Fitting a nanobody to a PIN domain nuclease

How can a binder cover oily side chains while still satisfying the charged and polar groups among them? That is the problem at this site of helices and loops on a PIN domain nuclease from Cytophagales, part of a toxin-antitoxin system. The binder is a nanobody (VHH) of 119 residues.

Target sequence: MKYLIDTNIFIYIFEKKYDKLSSKQRSILNNAKNEFYLSEASYFEIAIKRRMGKPDFSHISVALLESDRKVLGIKLLKPKTEHYLNVVNVEKVLTSNGKPHADPFDLLIISQAIVEQFPVLSTDNYFPDYKQIKAIS

Starting nanobody: EVQLLESGGGEVQPGGSLRLSCAASGFTFSSYFMSWYRQAPGKQREWVSHIFPMGSTYYAESVKGRFTISRDNAKNTLYLQMSSLRAEDTAVYYCARGGGRGAYITEVWGQGTLVTVKP

In silico complex, binder last:
Amino acid sequence: MKYLIDTNIFIYIFEKKYDKLSSKQRSILNNAKNEFYLSEASYFEIAIKRRMGKPDFSHISVALLESDRKVLGIKLLKPKTEHYLNVVNVEKVLTSNGKPHADPFDLLIISQAIVEQFPVLSTDNYFPDYKQIKAIS
Amino acid sequence: EVQLLESGGGEVQPGGSLRLSCAASGFTFSSYFMSWYRQAPGKQREWVSHIFPMGSTYYAESVKGRFTISRDNAKNTLYLQMSSLRAEDTAVYYCARGGGRGAYITEVWGQGTLVTVKP
């Protein structure tokens, strides 16, 4: 089975924060028959967050990120034109504060999941609200 | 067959230093991230540190600034340099190989080496 992982799941694997993963997510990650993809948008998100000084990103080596991803056996899903343009069709979801759930990195990840028909492993509370994807919480 | 053999444990005074080694065989050492774990008497095993093949390192908060993980890919050996040791560092220390493809959480473990920090 092919799965897309979001940026936070990817970071939790690096940091051994397996207690941040659900038991279902851990079971899926530990099954050798499954293949895992990271959106290339996650590299851009990590780089931006590091540039901003976000604490949750302070210990990720940007210079070694590509080689470390490969060591983990996580494949890279590069965005196509179709992935970018299909963002227009991603349904609008509201956060608990009534504001749009509209992070550009999340929207691209969701669009890629729609186009490729990949289930998504995520800890984001709002990914399950997108009816167009199968979110694994 | 994967084999991980820890050594370098022993007794040390508070504030002292020890260097642990883990000799690895039965797999392509340079292709895997490697970890140290520890288990104190009566407690659950806890993660200490890990290192990727190209040298990126990660540490538990309890050991940051005191412990240094390193590896020698040519010698198939993992190291843990421990400094400023405290009584709470007393534990059996385990070397672990990362789980490989499709088993990112499950790791392969060594037999352990005992570190005792004397009062």

All structures and binding outcomes here are computed estimates, and none has been measured. Numbering is sequential along each chain and follows no antibody scheme. Each candidate is made from, and compared with, the best design so far, called the incumbent.

Binder Arg101, in CDR3, sits near the like charge of target Lys75. How does predicted binding shift, if at all, with lysine in place of Arg101?

Prediction: It hardly shifts, and the starting design remains the incumbent. Lysine only grazes target Ala32 and keeps the positive charge, which may be why little changes.

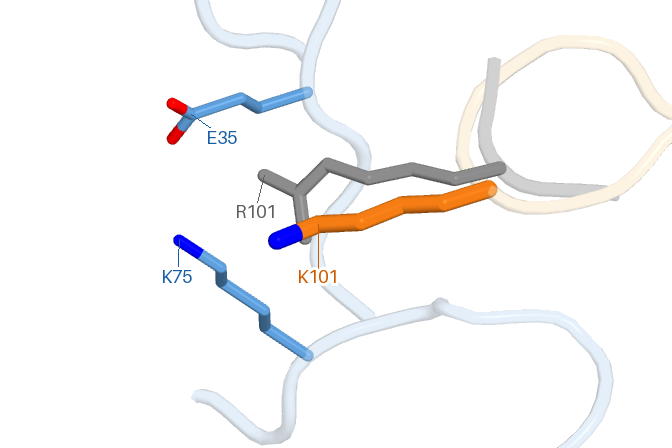
Lysine (orange) in place of binder Arg101 (gray), with target Glu35 and Lys75 in blue. The close-ups each come from a single predicted structure, whose polar contacts are dashed; the text follows the consensus of the predictions, so the two can differ.

Binder His50, in CDR2, hydrogen-bonds to the backbone of target Phe14 and rests against Glu15 and Lys16. Is tyrosine in place of His50 bad news for predicted binding?

Prediction: Yes, it is bad news, and histidine stays. Tyrosine keeps the hydrogen bond and the contact with target Lys16, but leans on Phe14 instead of Glu15. Its larger ring may fit less comfortably.

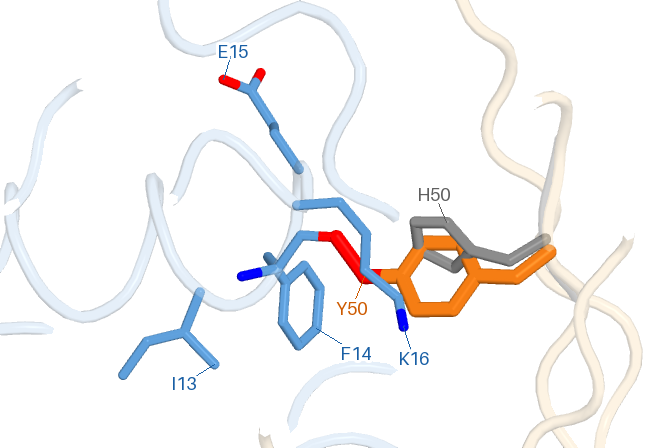
Tyrosine in place of binder His50, with target Ile13, Phe14, Glu15 and Lys16.

Binder Thr106, in CDR3, hydrogen-bonds to target Asn30 through both backbone and side chain. Does serine in place of Thr106 outperform the incumbent?

Prediction: No, they perform alike, so threonine stays. Serine makes no lasting contact. Elsewhere, binder Phe33 and Trp47 gain packing while His50 and Tyr104 lose some, so the changes may offset one another.

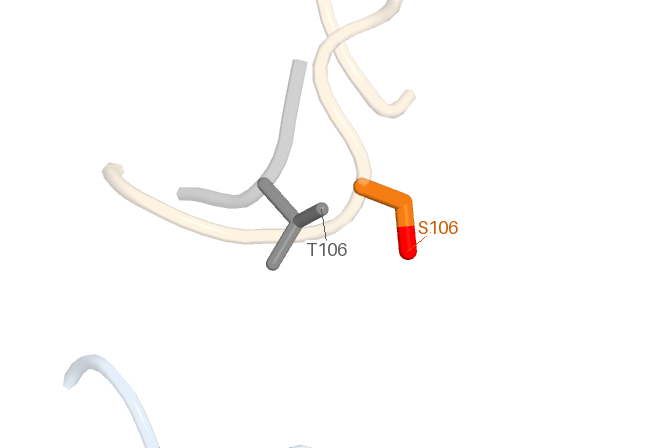
Serine in place of binder Thr106, with the old binder laid onto the new pose.

Binder Tyr58, in CDR2, lies against target Phe14 and His59. Will serine in place of Tyr58 let the modelled binder engage more strongly?

Prediction: No, far less strongly, and the mutation is dropped. No reliable binding arrangement emerges. Serine is probably too small to cover the target's rings.

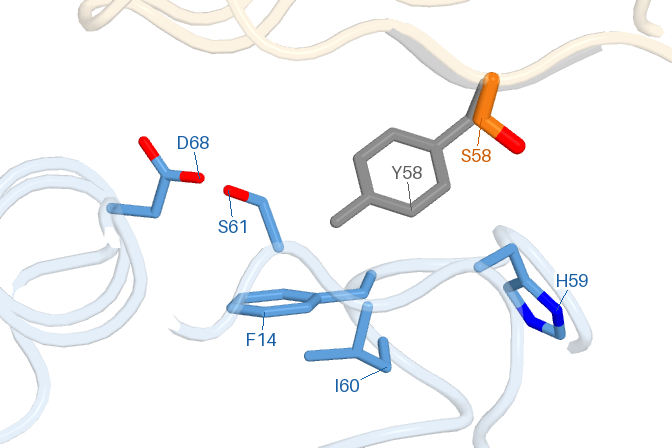
Serine in place of binder Tyr58, laid onto the earlier pose, with target Phe14, His59 and Ser61.

Binder Tyr104, in CDR3, nestles among target Leu29, Phe36, Leu72, Gly73 and Ile74. Its hydroxyl hydrogen-bonds to the backbone of target Leu72 and Gly73, and its own backbone to target Tyr18. Does methionine in place of Tyr104 leave predicted affinity unchanged?

Prediction: No, affinity increases, and this candidate becomes the incumbent. Methionine gives up those hydrogen bonds but fits against target Ile13, Leu29, Phe36 and Ile74, while its backbone bonds to Asn30 and the Leu29 backbone. Binder Ser35 and Tyr37 now reach target Lys16, and the backbone of binder Ile105 bonds to target Asn30. A flexible, nonpolar chain may suit this oily pocket and let the loop settle.

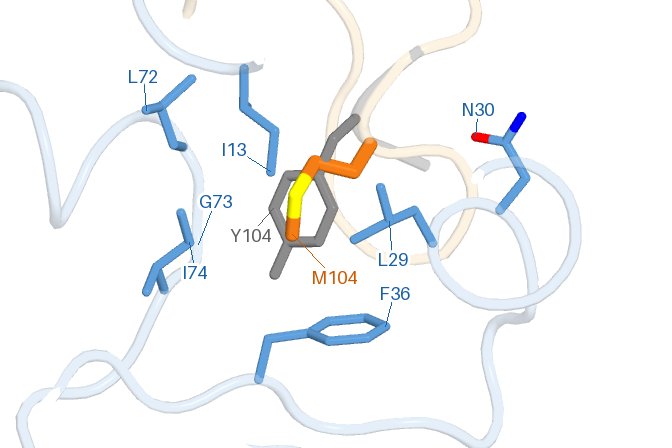
Methionine in place of binder Tyr104, with target Ile13, Leu29, Phe36 and Ile74.

Neighbouring binder Ile105 touches target Tyr18, Arg26 and Leu29, besides its backbone bond to Asn30. How does predicted binding shift with phenylalanine in place of Ile105?

Prediction: It stays about level, and isoleucine remains. The ring meets the same residues, with packing replacing the bond to target Asn30, while binder Phe33, Ser35 and Tyr37 lose touch with target Lys16. The position seems to tolerate extra bulk without rewarding it.

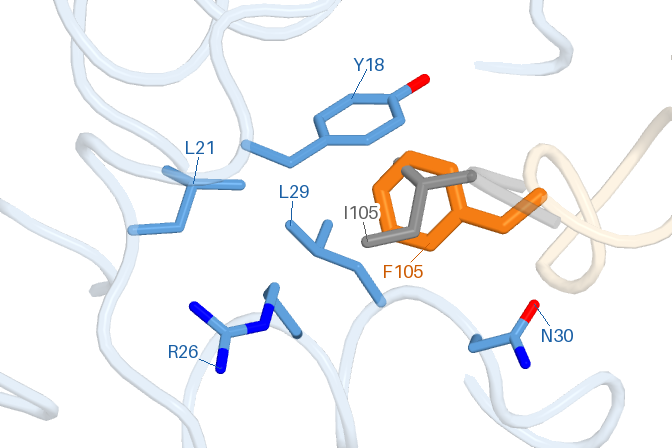
Phenylalanine in place of binder Ile105, with target Tyr18, Arg26, Leu29 and Asn30.

In the incumbent, binder Tyr58 touches target Phe14 and His59 and also hydrogen-bonds to the Ser61 backbone. Is leucine in place of Tyr58 bad news for predicted binding?

Prediction: Yes, very bad news, and tyrosine stays. The nanobody moves, bringing the leucine against target Val71 and Leu72. Binder His50 gains a bond to target Tyr18, but binder Phe33 leaves target Lys16 and Leu72. Oiliness alone apparently cannot replace a flat ring here.

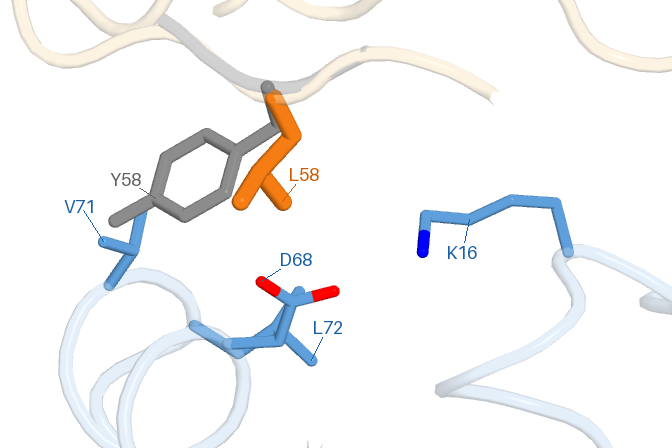
Leucine in place of binder Tyr58, the old binder laid onto the new pose, with target Val71 and Leu72.

Binder His50 still bonds to the backbone of target Phe14 and touches Glu15 and Lys16. Does leucine in place of His50 outperform the incumbent?

Prediction: No, it underperforms and is set aside. Leucine touches only target Lys16, which loses its contact with binder Tyr37. A nonpolar side chain cannot supply the hydrogen bond, which may be part of the cost.

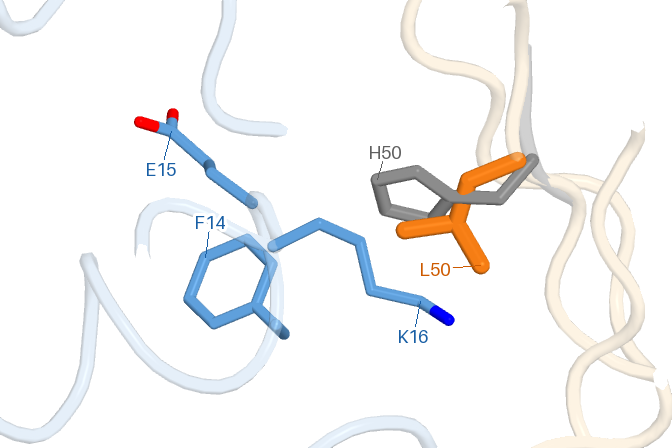
Leucine in place of binder His50, with target Phe14, Glu15 and Lys16.

Binder Ile105 lies along target Tyr18, Arg26 and Leu29. Will leucine in place of Ile105 let the modelled binder engage more strongly?

Prediction: No, about as strongly, and the incumbent stands. Leucine keeps those contacts and the backbone bond to target Asn30, which it now also leans on. Binder Met104 loses its backbone bond to target Leu29. The isomers probably cover this surface similarly.

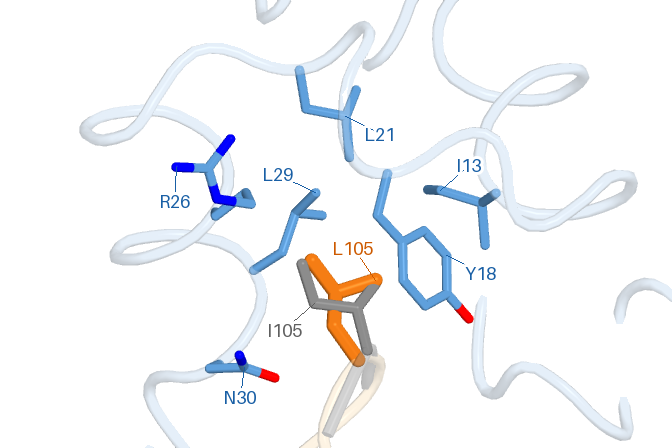
Leucine in place of binder Ile105, with target Tyr18, Arg26, Leu29 and Asn30.

Binder Met104 occupies the pocket lined by target Ile13, Leu29, Phe36 and Ile74. Does glutamine in place of Met104 leave predicted affinity unchanged?

Prediction: No, affinity drops sharply, and methionine stays. The candidate cannot be placed with confidence. Glutamine has a similar length, but its polar amide is probably costly to bury among oily side chains.

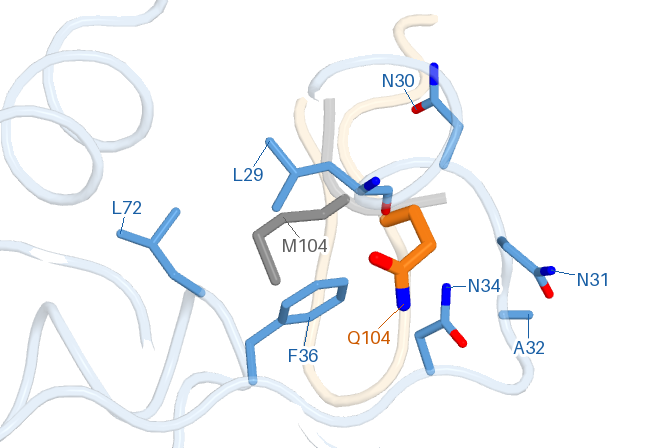
Glutamine in place of binder Met104, with target Leu29, Asn30, Phe36 and Leu72.

Binder Phe52, in CDR2, presses against target Phe14, Asp68, Val71 and Leu72. How does predicted binding shift with valine in place of Phe52?

Prediction: It shifts far downward, and phenylalanine stays. The modelled complex is uncertain. Valine is likely too short to span this patch.

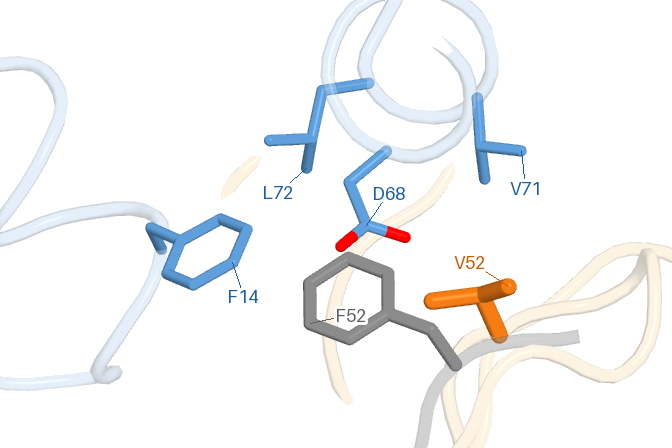
Valine in place of binder Phe52, with target Phe14, Asp68, Val71 and Leu72.

At that same patch, is leucine in place of Phe52 bad news for predicted binding?

Prediction: Yes, very bad news, and the incumbent holds. Again there is no dependable pose. Leucine is nonpolar and longer than valine, so the result suggests that the ring's breadth and flatness matter.

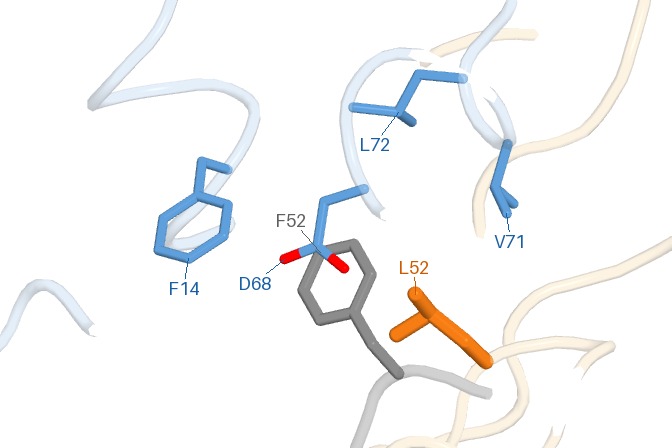
Leucine in place of binder Phe52, with target Phe14, Asp68, Val71 and Leu72.

The ring of binder Phe52 touches acidic target Asp68 as well as nonpolar neighbours. Does aspartate in place of Phe52 outperform the incumbent?

Prediction: No, it greatly underperforms and is discarded. Its placement is too uncertain to read contacts from. Beyond losing the ring, aspartate may bury a charge and repel target Asp68.

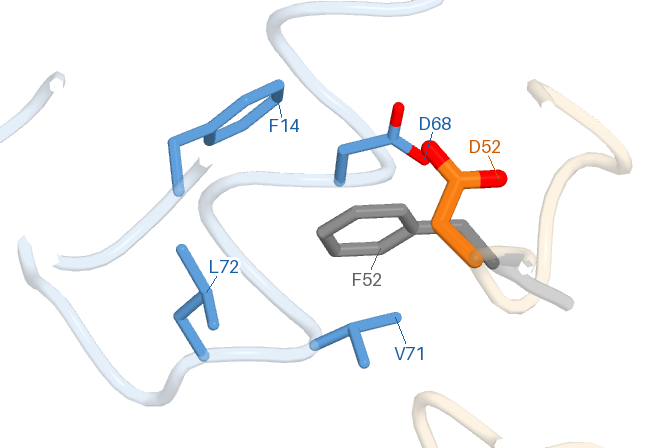
Aspartate in place of binder Phe52, laid onto the earlier pose, with target Phe14, Asp68, Val71 and Leu72.

Binder His50 meets the target from Phe14 to Lys16. With binder Met104 now present, will tyrosine in place of His50 give stronger predicted engagement?

Prediction: No, weaker again, and histidine stays. Tyrosine retains the bond to the backbone of target Phe14 and the packing against Glu15 and Lys16, so the contacts do not explain the loss.

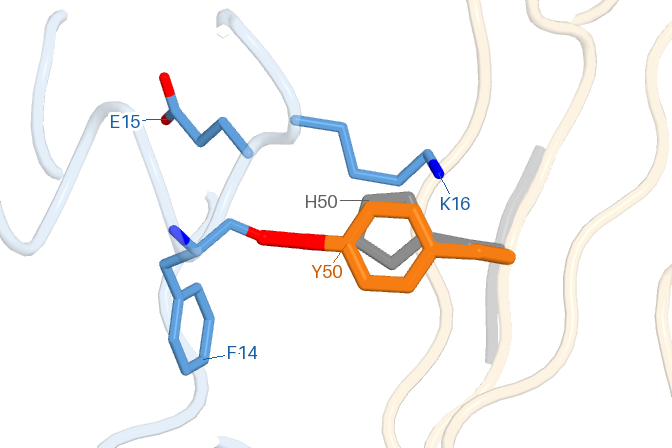
Tyrosine in place of binder His50, with target Phe14, Glu15 and Lys16.

Binder Tyr58 sets its ring against target Phe14 and His59 and bonds its hydroxyl to the Ser61 backbone. Does phenylalanine in place of Tyr58 leave predicted affinity unchanged?

Prediction: No, affinity increases, and this candidate becomes the incumbent. The hydrogen bond is gone, but the ring keeps its partners and also touches target Glu15. Perhaps the bond did not repay the cost of taking the hydroxyl out of water.

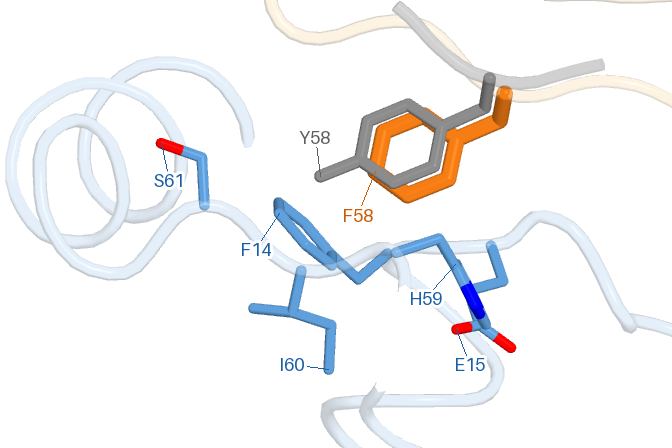
Phenylalanine in place of binder Tyr58, with target Phe14, Glu15, His59 and Ser61.

Binder Phe52 still contacts target Phe14, Asp68, Val71 and Leu72. With binder Phe58 nearby, how does predicted binding shift with valine in place of Phe52?

Prediction: It shifts far downward again, with no trustworthy pose, and the mutation is dropped. The change at position 58 apparently cannot make up for the missing ring.

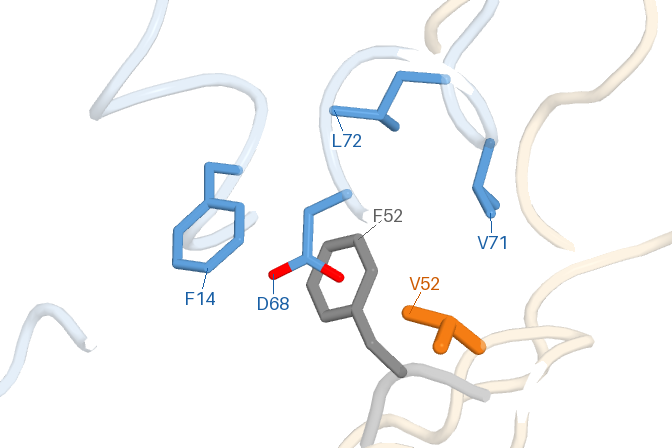
Valine in place of binder Phe52, beside target Phe14, Asp68, Val71 and Leu72.

The best design overall carries methionine in place of Tyr104 and phenylalanine in place of Tyr58. It is predicted to bind far better than the starting nanobody, with a confidently modelled interface.

Final nanobody: EVQLLESGGGEVQPGGSLRLSCAASGFTFSSYFMSWYRQAPGKQREWVSHIFPMGSTFYAESVKGRFTISRDNAKNTLYLQMSSLRAEDTAVYYCARGGGRGAMITEVWGQGTLVTVKP

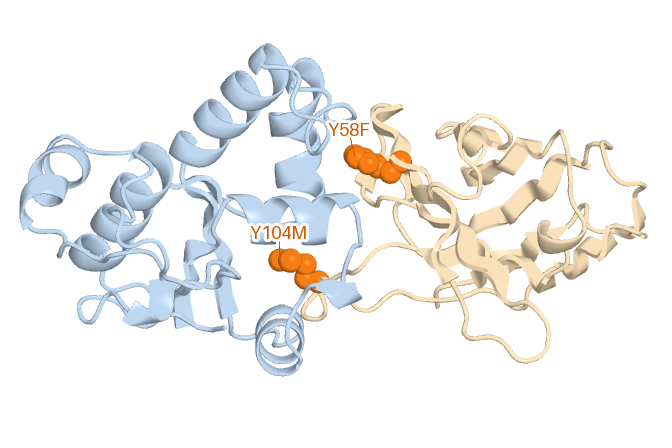
The final complex, target pale blue and binder pale orange, with binder Phe58 and Met104 as orange spheres.

The predictions favor aromatic rings at binder positions 52 and 58, both against target Phe14, with phenylalanine preferred to tyrosine at 58. They favor flexible, nonpolar methionine at binder position 104, in the pocket of target Ile13, Leu29, Phe36 and Ile74, and histidine at binder position 50. Around this core, the final model has polar links from binder Tyr37 and Glu107 to target Lys16, from binder Ser56 to target Asp68, and from the CDR3 backbone to target Asn30.

Binder positions 101, 105 and 106 accept the chemically similar replacements tried, with no clear predicted gain. The changes the predictions advise against are trading either CDR2 phenylalanine for a smaller side chain, even an oily one, putting a polar amide at 104, and replacing binder His50 with tyrosine or leucine.